# An antibody Fv against a bacterial RidA family protein

The target was a bacterial RidA family protein, and the binder an antibody Fv. Every structure and binding outcome here was computed, and none was measured.

Target sequence: MLCISGMVAWDANEQIVSSDFAEQFRQALSNVLECARAAGSRADCIGRLTIFVADMAAYKASRPALARIYRGLFGNHYPAMTLVEVKSLLEEGALVEIEAAGVVPD

Starting design: VH: EVQLVESGGGLVQPGGSLRLSCAASGYTDKVSFFHWVRQAPGKGLEWVGYNNPYFDYSNYNEKFKGRFTISSDKSKNTAYLQMNSLRAEDTAVYYCSRDASPFSLDYWGQGTLVTVSS VL: DIQMTQSPSSLSASVGDRVTITCRASQAVDGLLAWYQQKPGKAPKLLIYSAKKLQTGVPSRFSGSGSGTDFTLTISSLQPEDFATYYCQEFFGDPPTFGQGTKVEIK

A model of the two together, with the target as the first chain:
């Protein structure tokens, strides 16, 4: 069982990489996958993503761009996903936070 | 800063094959994919495809699917473009590029020339 | 594929001139557009991303504007080093596509 805590769009210095939603989305999702890799897992072993956004309208406007980002990170694998809007995220400047669950293969 | 060096270009006959390499150095604070872009002599730029080096996933301009394969070796920080069944219209300078944003090609190598001629 | 049409194909200008280059997409690309500069024998260099954001190290005389289908690159006061070919590229479609280029020459 692999559980990955919520990831925001931090760079290596724990700074939010951009004010742009799609840039934050790619970084946050990549941070999730980096954590999975560090634990000995991989993208196709992630079974579930939970995605918290601060602005549903920004998400909806970005959906075609997000599809490209998603394909670049997950290829043809599509975990079960829940996306919800929240009033705010803990990290200042964060527009998206992503947590995940999956498995570590043998 | 990111630096990119392409190699493997040269003269090849139609129907032949060639493998290009792109050796990257330097670090970026962000996720960064490898891209291949080509430019025929006197012509504009054409996107070939990308590779996600973290999980070795690739996606292609449909025009090249089946003939070109993009891959990477993360341990060497190097991407590859395998070109098969080459045709005269594949003659171009091939650039390696890396993004720092999903919507821009931020870093470019100097390119390597591929000439497909009898 | 999304077709990107640049205007003009070429132009002649003098140092100090204001230069405007346009790029039109066959369908909306939602501001997901970049501008590049390419000098003969050199690789392209990113100038503008996300339609109007200036890349680090690019002089402030370069600016981008537009949204949807119509985008503009402006050079407010042309300098000798700005004579080059300029390309736009959209990142909304699959594949992402480039415009055909605009050559800026010395008058």
């Amino acid at each position: 069982m692999l559980c990955i805590s919520g990831m925001v769009a931090w760079d290596a210095n724990e700074q939010i990489v951009s004010s742009d939603f799609a840039e934050q989305f790619r970084q946050a999702l990549s941070n999730v996958l980096e954590c999975a890799r560090a634990a000995g897992s991989r993208a196709d072993c992630i079974g579930r993503l939970t995605i918290f956004v601060a602005d549903m309208a920004a998400y909806k406007a970005s959906r075609p761009a997000l599809a490209r980002i998603y394909r670049g990170l997950f290829g043809n694998h599509y975990p079960a996903m829940t996306l919800v809007e929240v009033k705010s995220l803990l990290e200042e400047g964060a527009l998206v936070e992503i947590e995940a669950a999956g498995v570590v293969p043998d | 800063e990111v630096q990119l060096v392409e190699s493997g270009g040269g003269l090849v006959q139609p129907g032949g094959s060639l493998r290009l390499s792109c050796a990257a150095s330097g670090y970026t604070d962000k996720v960064s994919f490898f891209h291949w872009v080509r430019q025929a002599p006197g012509k504009g730029l054409e996107w070939v495809g990308y590779n996600n080096p973290y999980f070795d996933y690739s996606n292609y301009n449909e025009k090249f699917k089946g003939r070109f394969t993009i891959s990477s070796d993360k341990s060497k920080n190097t991407a590859y473009l395998q070109m098969n069944s080459l045709r005269a219209e594949d003659t171009a300078v091939y650039y390696c590029s890396r993004d720092a944003s999903p919507f821009s090609l931020d870093y470019w190598g100097q390119g390597t020339l591929v000439t497909v001629s009898s | 594929d999304i077709q990107m049409t640049q205007s003009p194909s070429s132009l002649s200008a003098s140092v100090g001139d204001r230069v405007t280059i346009t790029c039109r997409a066959s369908q909306a690309v939602d501001g997901l557009l970049a501008w590049y500069q390419q000098k003969p024998g050199k690789a392209p260099k990113l100038l503008i991303y996300s339609a109007k954001k200036l890349q680090t190290g690019v002089p402030s005389r370069f600016s981008g504007s537009g949204s949807g289908t119509d985008f503009t690159l402006t050079i407010s006061s042309l300098q000798p080093e700005d004579f080059a070919t300029y390309y736009c590229q959209e990142f909304f479609g699959d594949p992402p596509t480039f415009g055909q280029g605009t050559k800026v020459e010395i008058k």

H: and L: mark the binder's heavy and light chains, and unprefixed residues belong to the target. Numbering is sequential along each chain, rather than following an antibody scheme.

The starting design lay mainly across two helical stretches of the target, A22 to R37 and A61 to F74. In CDR-H3, H:D99 formed a salt bridge with R26, while H:P102 and H:F103 reached between the stretches. CDR-H1 touched both, and CDR-H2 covered L33, R37, G72 and G75. In CDR-L3, L:F92 rested against P64 and L:D94 paired with R71. A script chose the mutations, and each mutant was compared with the working design, the best-ranked one up to that point.

## CDR-H3 and the surface around G72

H:S101Y ranked worse than the starting design. The serine had rested against E23, and the tyrosine mutant could not be placed reliably on the target. A large ring may be hard to accommodate at this point in the loop.

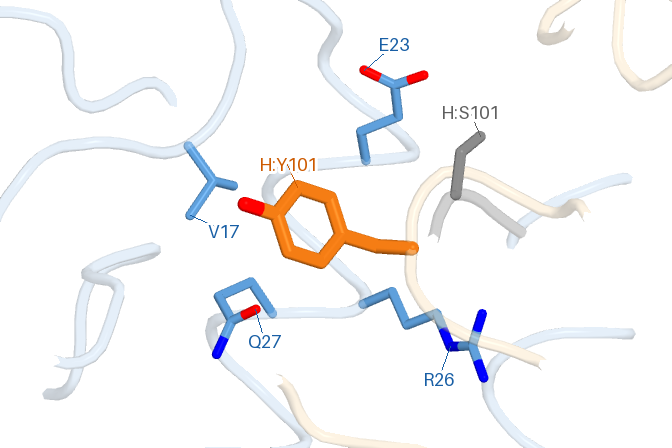
H:S101Y near target V17, E23, R26 and Q27, with the old side chain gray, the new one orange and target residues blue. Throughout, dashed lines are the polar contacts of just the one model drawn; the description keeps to bonds found in a majority of the models.

H:F33W was predicted to weaken binding. The phenylalanine had lain against G72 and L73, where the lack of a glycine side chain lets a ring approach the helix closely. The mutant's placement was uncertain, so crowding by the larger indole is only an inference.

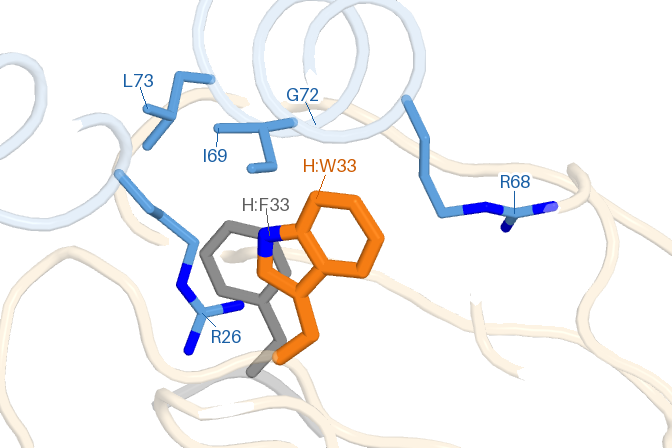
H:F33W laid onto the earlier pose, near target R26, R68, I69, G72 and L73.

With H:S101L, predicted binding was weaker, and no dependable binding mode emerged. Both an aromatic and an aliphatic replacement had now lost to serine, suggesting that the spot beside the charged E23 suits something small or polar.

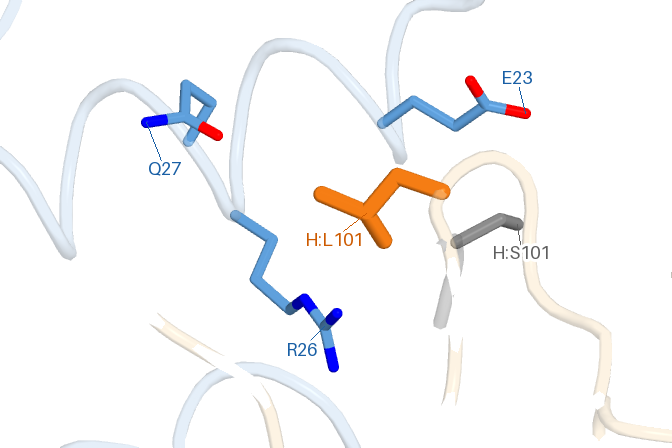
H:S101L laid onto the earlier pose, near target E23, R26 and Q27.

The pair H:N52R and L:G93R ranked worse. H:N52 had hydrogen-bonded to the backbone of G72, and the backbone of L:G93 to R68. The new complex was too uncertain to interpret, though adding positive charge opposite an arginine-rich surface could be unfavorable.

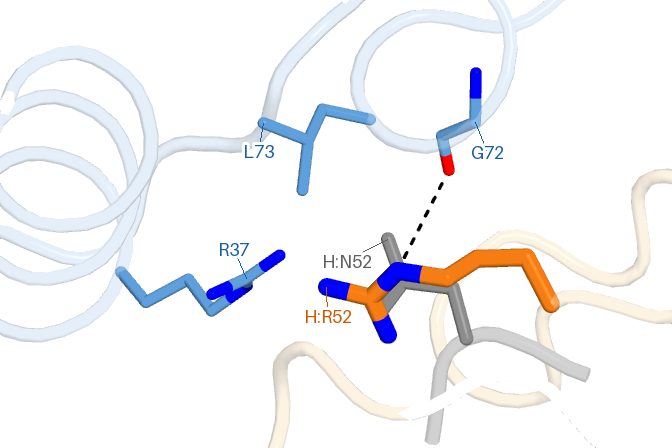
H:N52R near target R37, G72 and L73.

H:Y50D was predicted to strengthen binding and became the working design. The tyrosine had covered G72 and hydrogen-bonded to its backbone, whereas the aspartate only grazed R68. H:N59 now lay against R68 and bonded to its backbone, and H:F55 reached L73, while H:N52 lost its bond to G72 and H:K30 left V17. Removing the ring may have let CDR-H2 settle differently, with a negative charge suited to the nearby arginine.

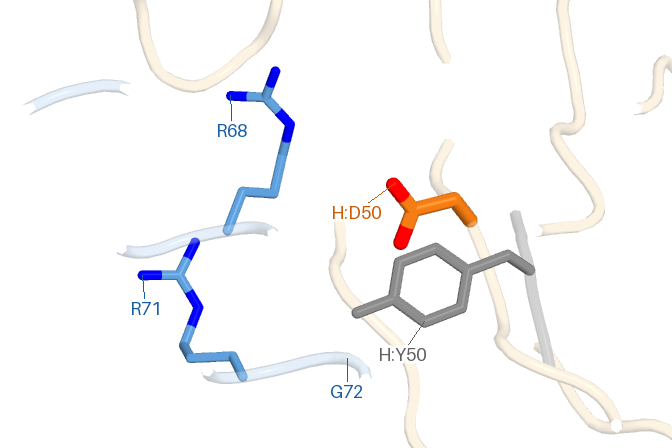
H:Y50D near target R68, R71 and G72.

Together, H:S32I, H:F33I and H:F103Y ranked far worse, leaving no trustworthy model of the complex. H:S32 had only brushed R26, but H:F33 had contacted R26, G72 and L73, and H:F103 had sat against A22 and A65. Losing one ring or adding a hydroxyl beside those alanines could each be costly, but the effects were not separated.

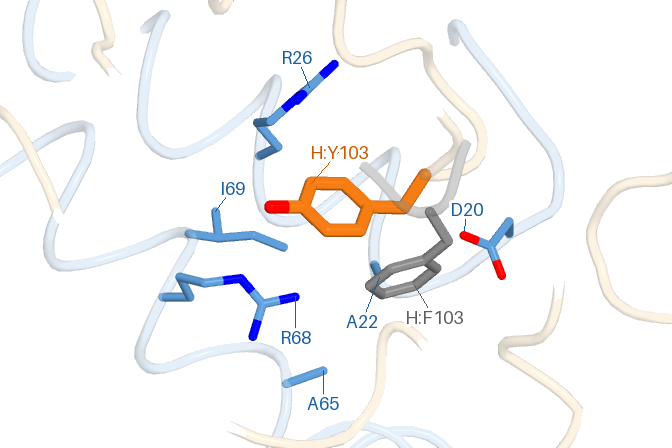
H:F103Y laid onto the earlier pose, near target D20, A22, R26, A65, R68 and I69.

## CDR-H2, CDR-H3 and the light-chain loops

Combining H:Y57D with L:G93I was predicted to diminish binding. The tyrosine had spread across G72 through G75, while the aspartate formed a salt bridge and a backbone hydrogen bond with R71. L:I93 touched P64 in place of the glycine's bond to R68. The Fv shifted, H:D50 also paired with R71, and H:N59 left R68. The new ion pairs apparently did not make up for what was lost.

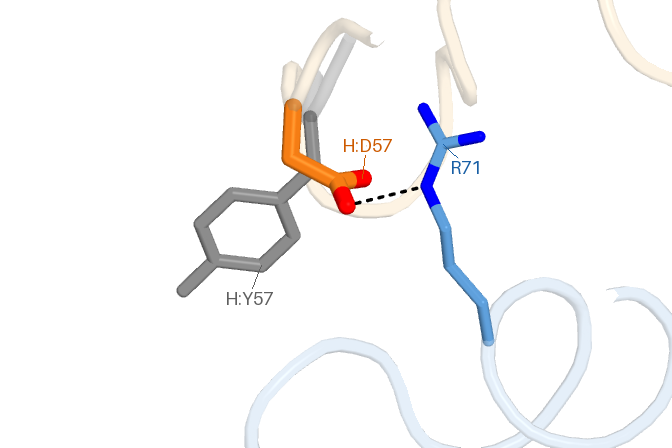
H:Y57D near target R71, with the old binder laid onto the new pose.

H:Y57F with L:F91Y ranked worse. H:F57 covered the same stretch as the tyrosine, L:Y91 kept the backbone hydrogen bond to R68, and H:F33 gained contact with I69. These contacts did not explain the decline.

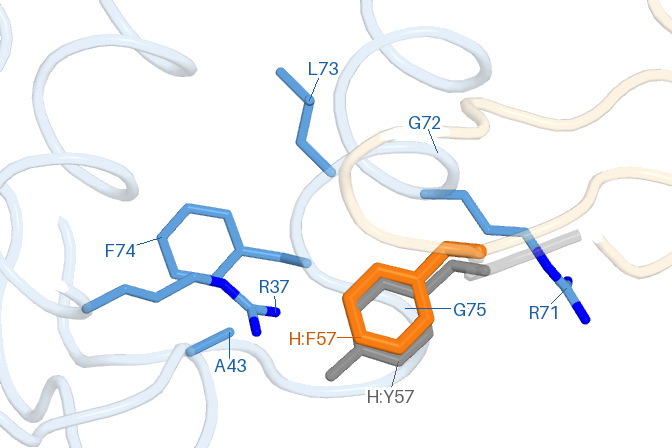
H:Y57F near target R37, A43 and R71 through G75.

Predicted binding was also weaker with L:F91A alone. The hydrogen bond to R68 survived, as it came from the main chain. The ring may have supported the surrounding loops at this stage, but the target contacts offered no explanation.

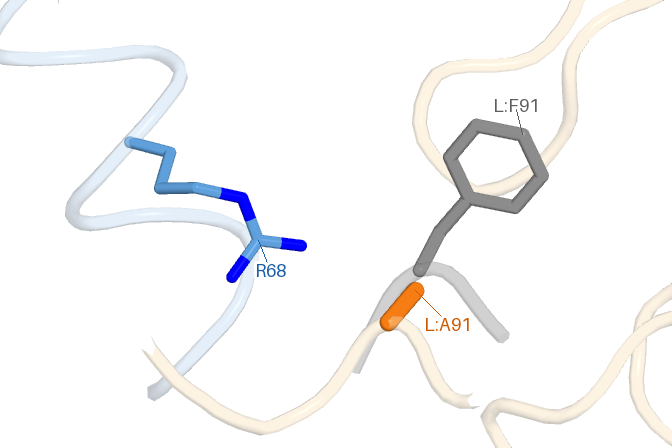
L:F91A near target R68.

H:P102G and L:L32Y together were predicted to boost binding, and both were carried forward. The proline had contacted A22, E23, R26 and I69, whereas glycine only skimmed E23. The leucine had hardly reached A65, but tyrosine lay against A22, S62 and A65, small residues that leave room for a ring.

Elsewhere, H:D50 formed a salt bridge with R68, H:F33 reached I69, and H:D99 gained a backbone hydrogen bond to R26. L:F91 and L:G93 lost their bonds to R68. Added loop flexibility and wider light-chain coverage may both have contributed.

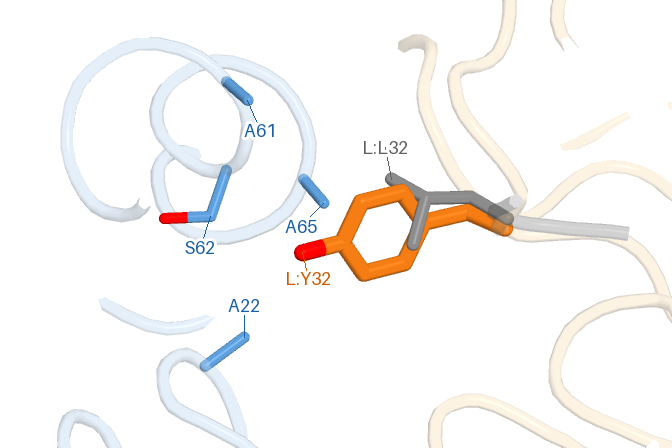
L:L32Y near target A22, A61, S62 and A65.

The double mutant H:F55I and H:F103G ranked far worse, and its position on the target was unresolved. H:F55 had contacted L33, R37 and L73, and H:F103 had by then nestled among A22, E23, R26, A65, L66 and I69. Glycine would leave that largely nonpolar site empty, a plausible cost, although the isoleucine may also have mattered.

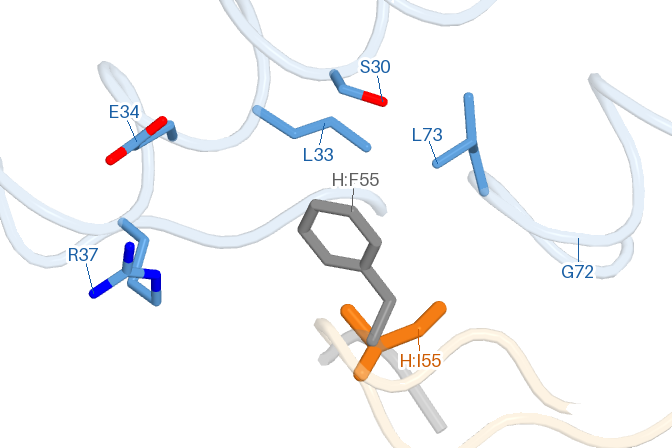
H:F55I near target S30, L33, E34, R37, G72 and L73.

L:D94G was predicted to weaken binding. The aspartate's salt bridge with R71 disappeared, and glycine made only glancing contact with R68. As this was the sole mutation, it supported a role for the acid opposite R71.

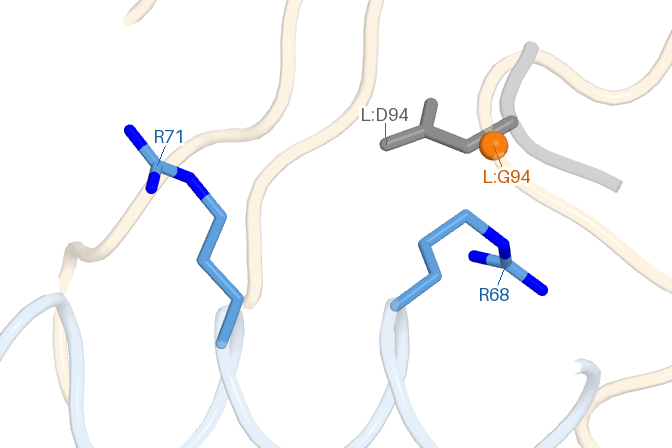
L:D94G near target R68 and R71.

## The helix bearing E34 and R37, and the patch around A65

Predicted binding was much weaker for H:K30D plus L:G93R. The lysine had lain along S30 and E34, forming a salt bridge with the latter. Aspartate paired with R37 instead, and L:R93 touched P64 where glycine had brushed R68. The Fv moved, turning H:D50 toward R71 and separating H:V31 from Q27, H:F33 from I69 and H:W47 from R68. Repulsion from E34 or bulk at L:93 could have driven the shift.

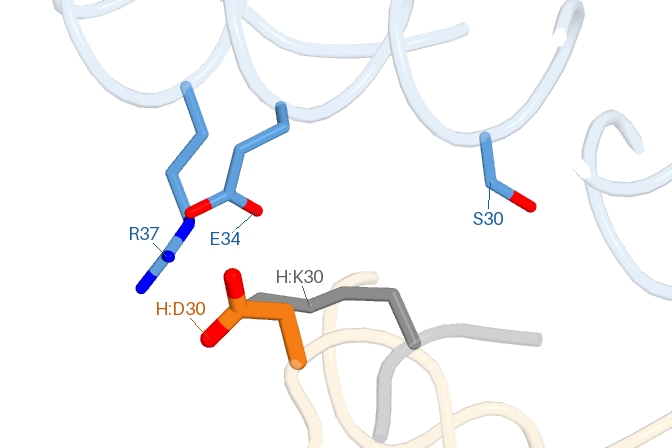
H:K30D near target S30, E34 and R37.

The combination of H:Y54L, L:Y32V and L:F92T ranked far worse. H:L54 lay against E34 and R37, replacing a backbone hydrogen bond to R37. L:V32 kept A65 but lost A22 and S62, and L:T92 kept P64 but lost the main-chain hydrogen bond with A65. The pose changed, breaking the H:K30 salt bridge and bringing H:D29 near the like-charged D11. Shrinking both light-chain rings was a plausible cause, though not an isolated one.

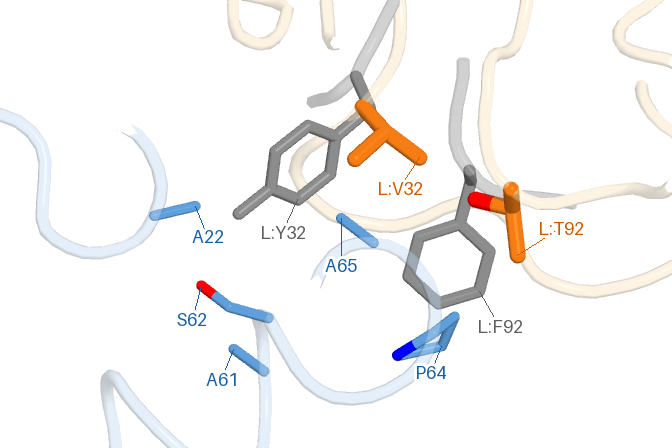
L:Y32V and L:F92T near target A22, A61, S62, P64 and A65.

H:Y54F, H:F55N and H:G102D were jointly predicted to diminish binding sharply, and no credible arrangement was found. Asparagine would be a poor match for L33 and L73, which H:F55 had contacted, and aspartate at H:102 would put an acid near E23. The fate of the H:Y54 backbone bond to R37 was unknown.

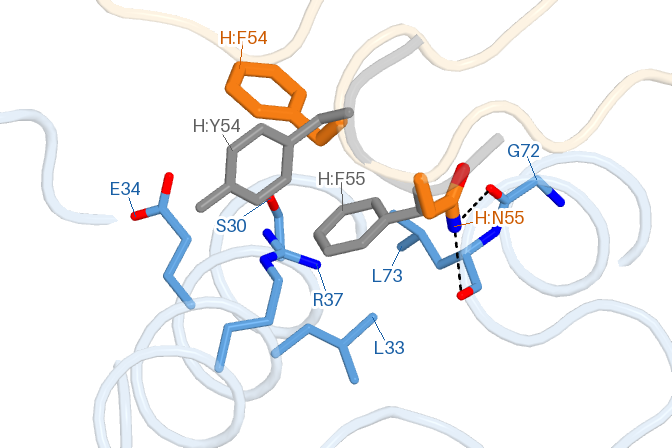
H:F55N and H:Y54F near target S30, L33, E34, R37, G72 and L73.

H:V31W ranked far worse. Tryptophan kept the valine's backbone bond to R26 and its contact with Q27, while adding contacts with S30 and E34 and a hydrogen bond to the S30 backbone. H:Y54 gained packing against R37 and L:Y32 bonded to S62, but H:F103 lost R26. The richer contacts did not account for so large a drop, though the indole may have strained the fit.

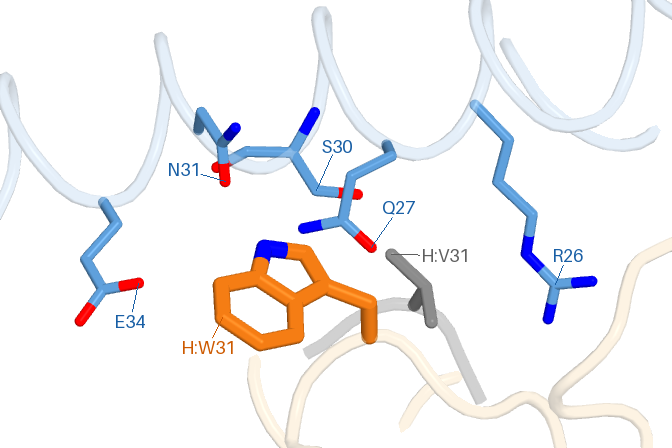
H:V31W near target R26, Q27, S30, N31 and E34.

H:K30I with L:P96L ranked better, and the pair entered the working design. Isoleucine stayed against S30 and E34 without the lysine's salt bridge, and leucine lay against R68 as proline had. The contacts did not reveal the source of the gain, but the ion pair with E34 was dispensable in this combination.

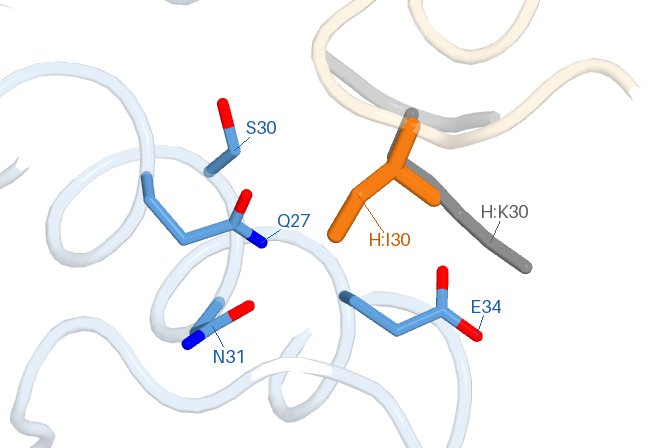
H:K30I near target Q27, S30, N31 and E34.

H:Y54L, H:Y57F and L:F91S together were predicted to strengthen binding, and all were kept. H:Y54 had by then only skirted E34 and R37, whereas leucine fitted against both and against L33. H:F57 added A43 to its coverage of G72 through G75, and L:S91 grazed A65 but no longer R68. H:N52 gained G72 and H:F55 gained R37 and R42, while H:F33 and H:F55 left L73 and H:D99 lost its backbone bond to R26.

Closer nonpolar packing by CDR-H2 may explain the gain. Both heavy-chain mutations had appeared in lower-ranked mutants, so their value probably depended on the accompanying changes.

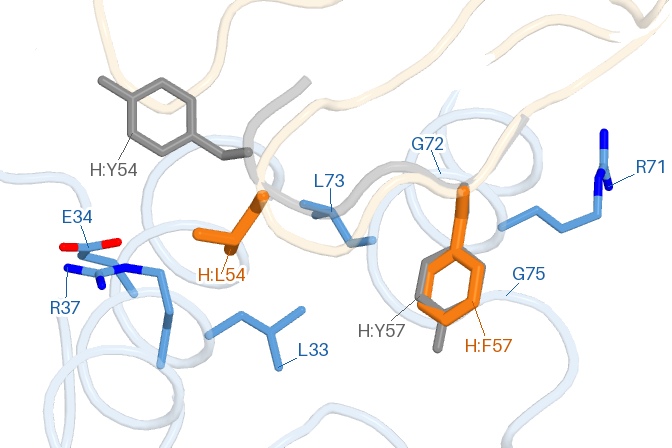
H:Y57F and H:Y54L near target L33, E34, R37, R71, G72, L73 and G75.

## What this target wants from a binder

The best design overall carried H:K30I, H:Y50D, H:Y54L, H:Y57F, H:P102G, L:L32Y, L:F91S and L:P96L. It ranked far better than the start, and its interface was modelled with confidence.

Final design: VH: EVQLVESGGGLVQPGGSLRLSCAASGYTDIVSFFHWVRQAPGKGLEWVGDNNPLFDFSNYNEKFKGRFTISSDKSKNTAYLQMNSLRAEDTAVYYCSRDASGFSLDYWGQGTLVTVSS VL: DIQMTQSPSSLSASVGDRVTITCRASQAVDGYLAWYQQKPGKAPKLLIYSAKKLQTGVPSRFSGSGSGTDFTLTISSLQPEDFATYYCQESFGDPLTFGQGTKVEIK

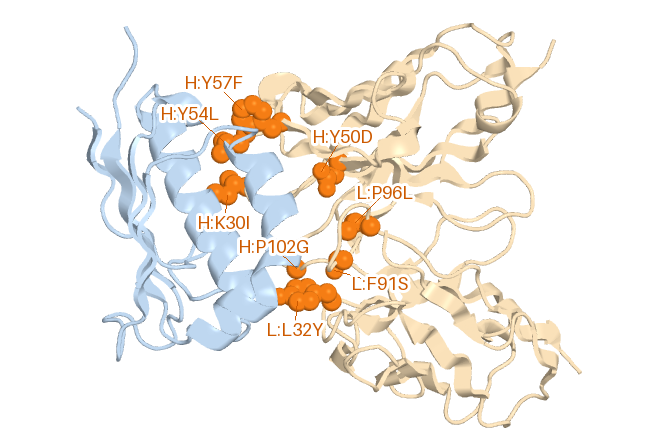
The whole final complex, with the target pale blue, the binder pale orange and side chains differing from the start as orange spheres.

The predictions favored acids facing the target's arginines: H:D50 opposite R68 and L:D94 opposite R71, both supported by single mutants. H:D99 paired with R26 but was never varied.

They also favored aromatic rings over small or nonpolar target residues: H:F103 among A22, A65, L66 and I69, H:F33 at I69 and G72, H:F55 and H:F57 from L33 and A43 across to G75, and L:Y32 and L:F92 around A65. Aliphatic H:I30 and H:L54 suited the helix bearing E34, and L:L96 lay against R68. Most of these preferences came from combined mutations, so individual contributions remained uncertain.

The predictions went against bulkier side chains at H:31, H:33 and H:101, and every mutant that replaced L:G93 or shrank H:F55 ranked lower, though always with other changes present. Extra contacts or new salt bridges were not enough in themselves, particularly when they came with a shift that pulled the Fv off its existing packing.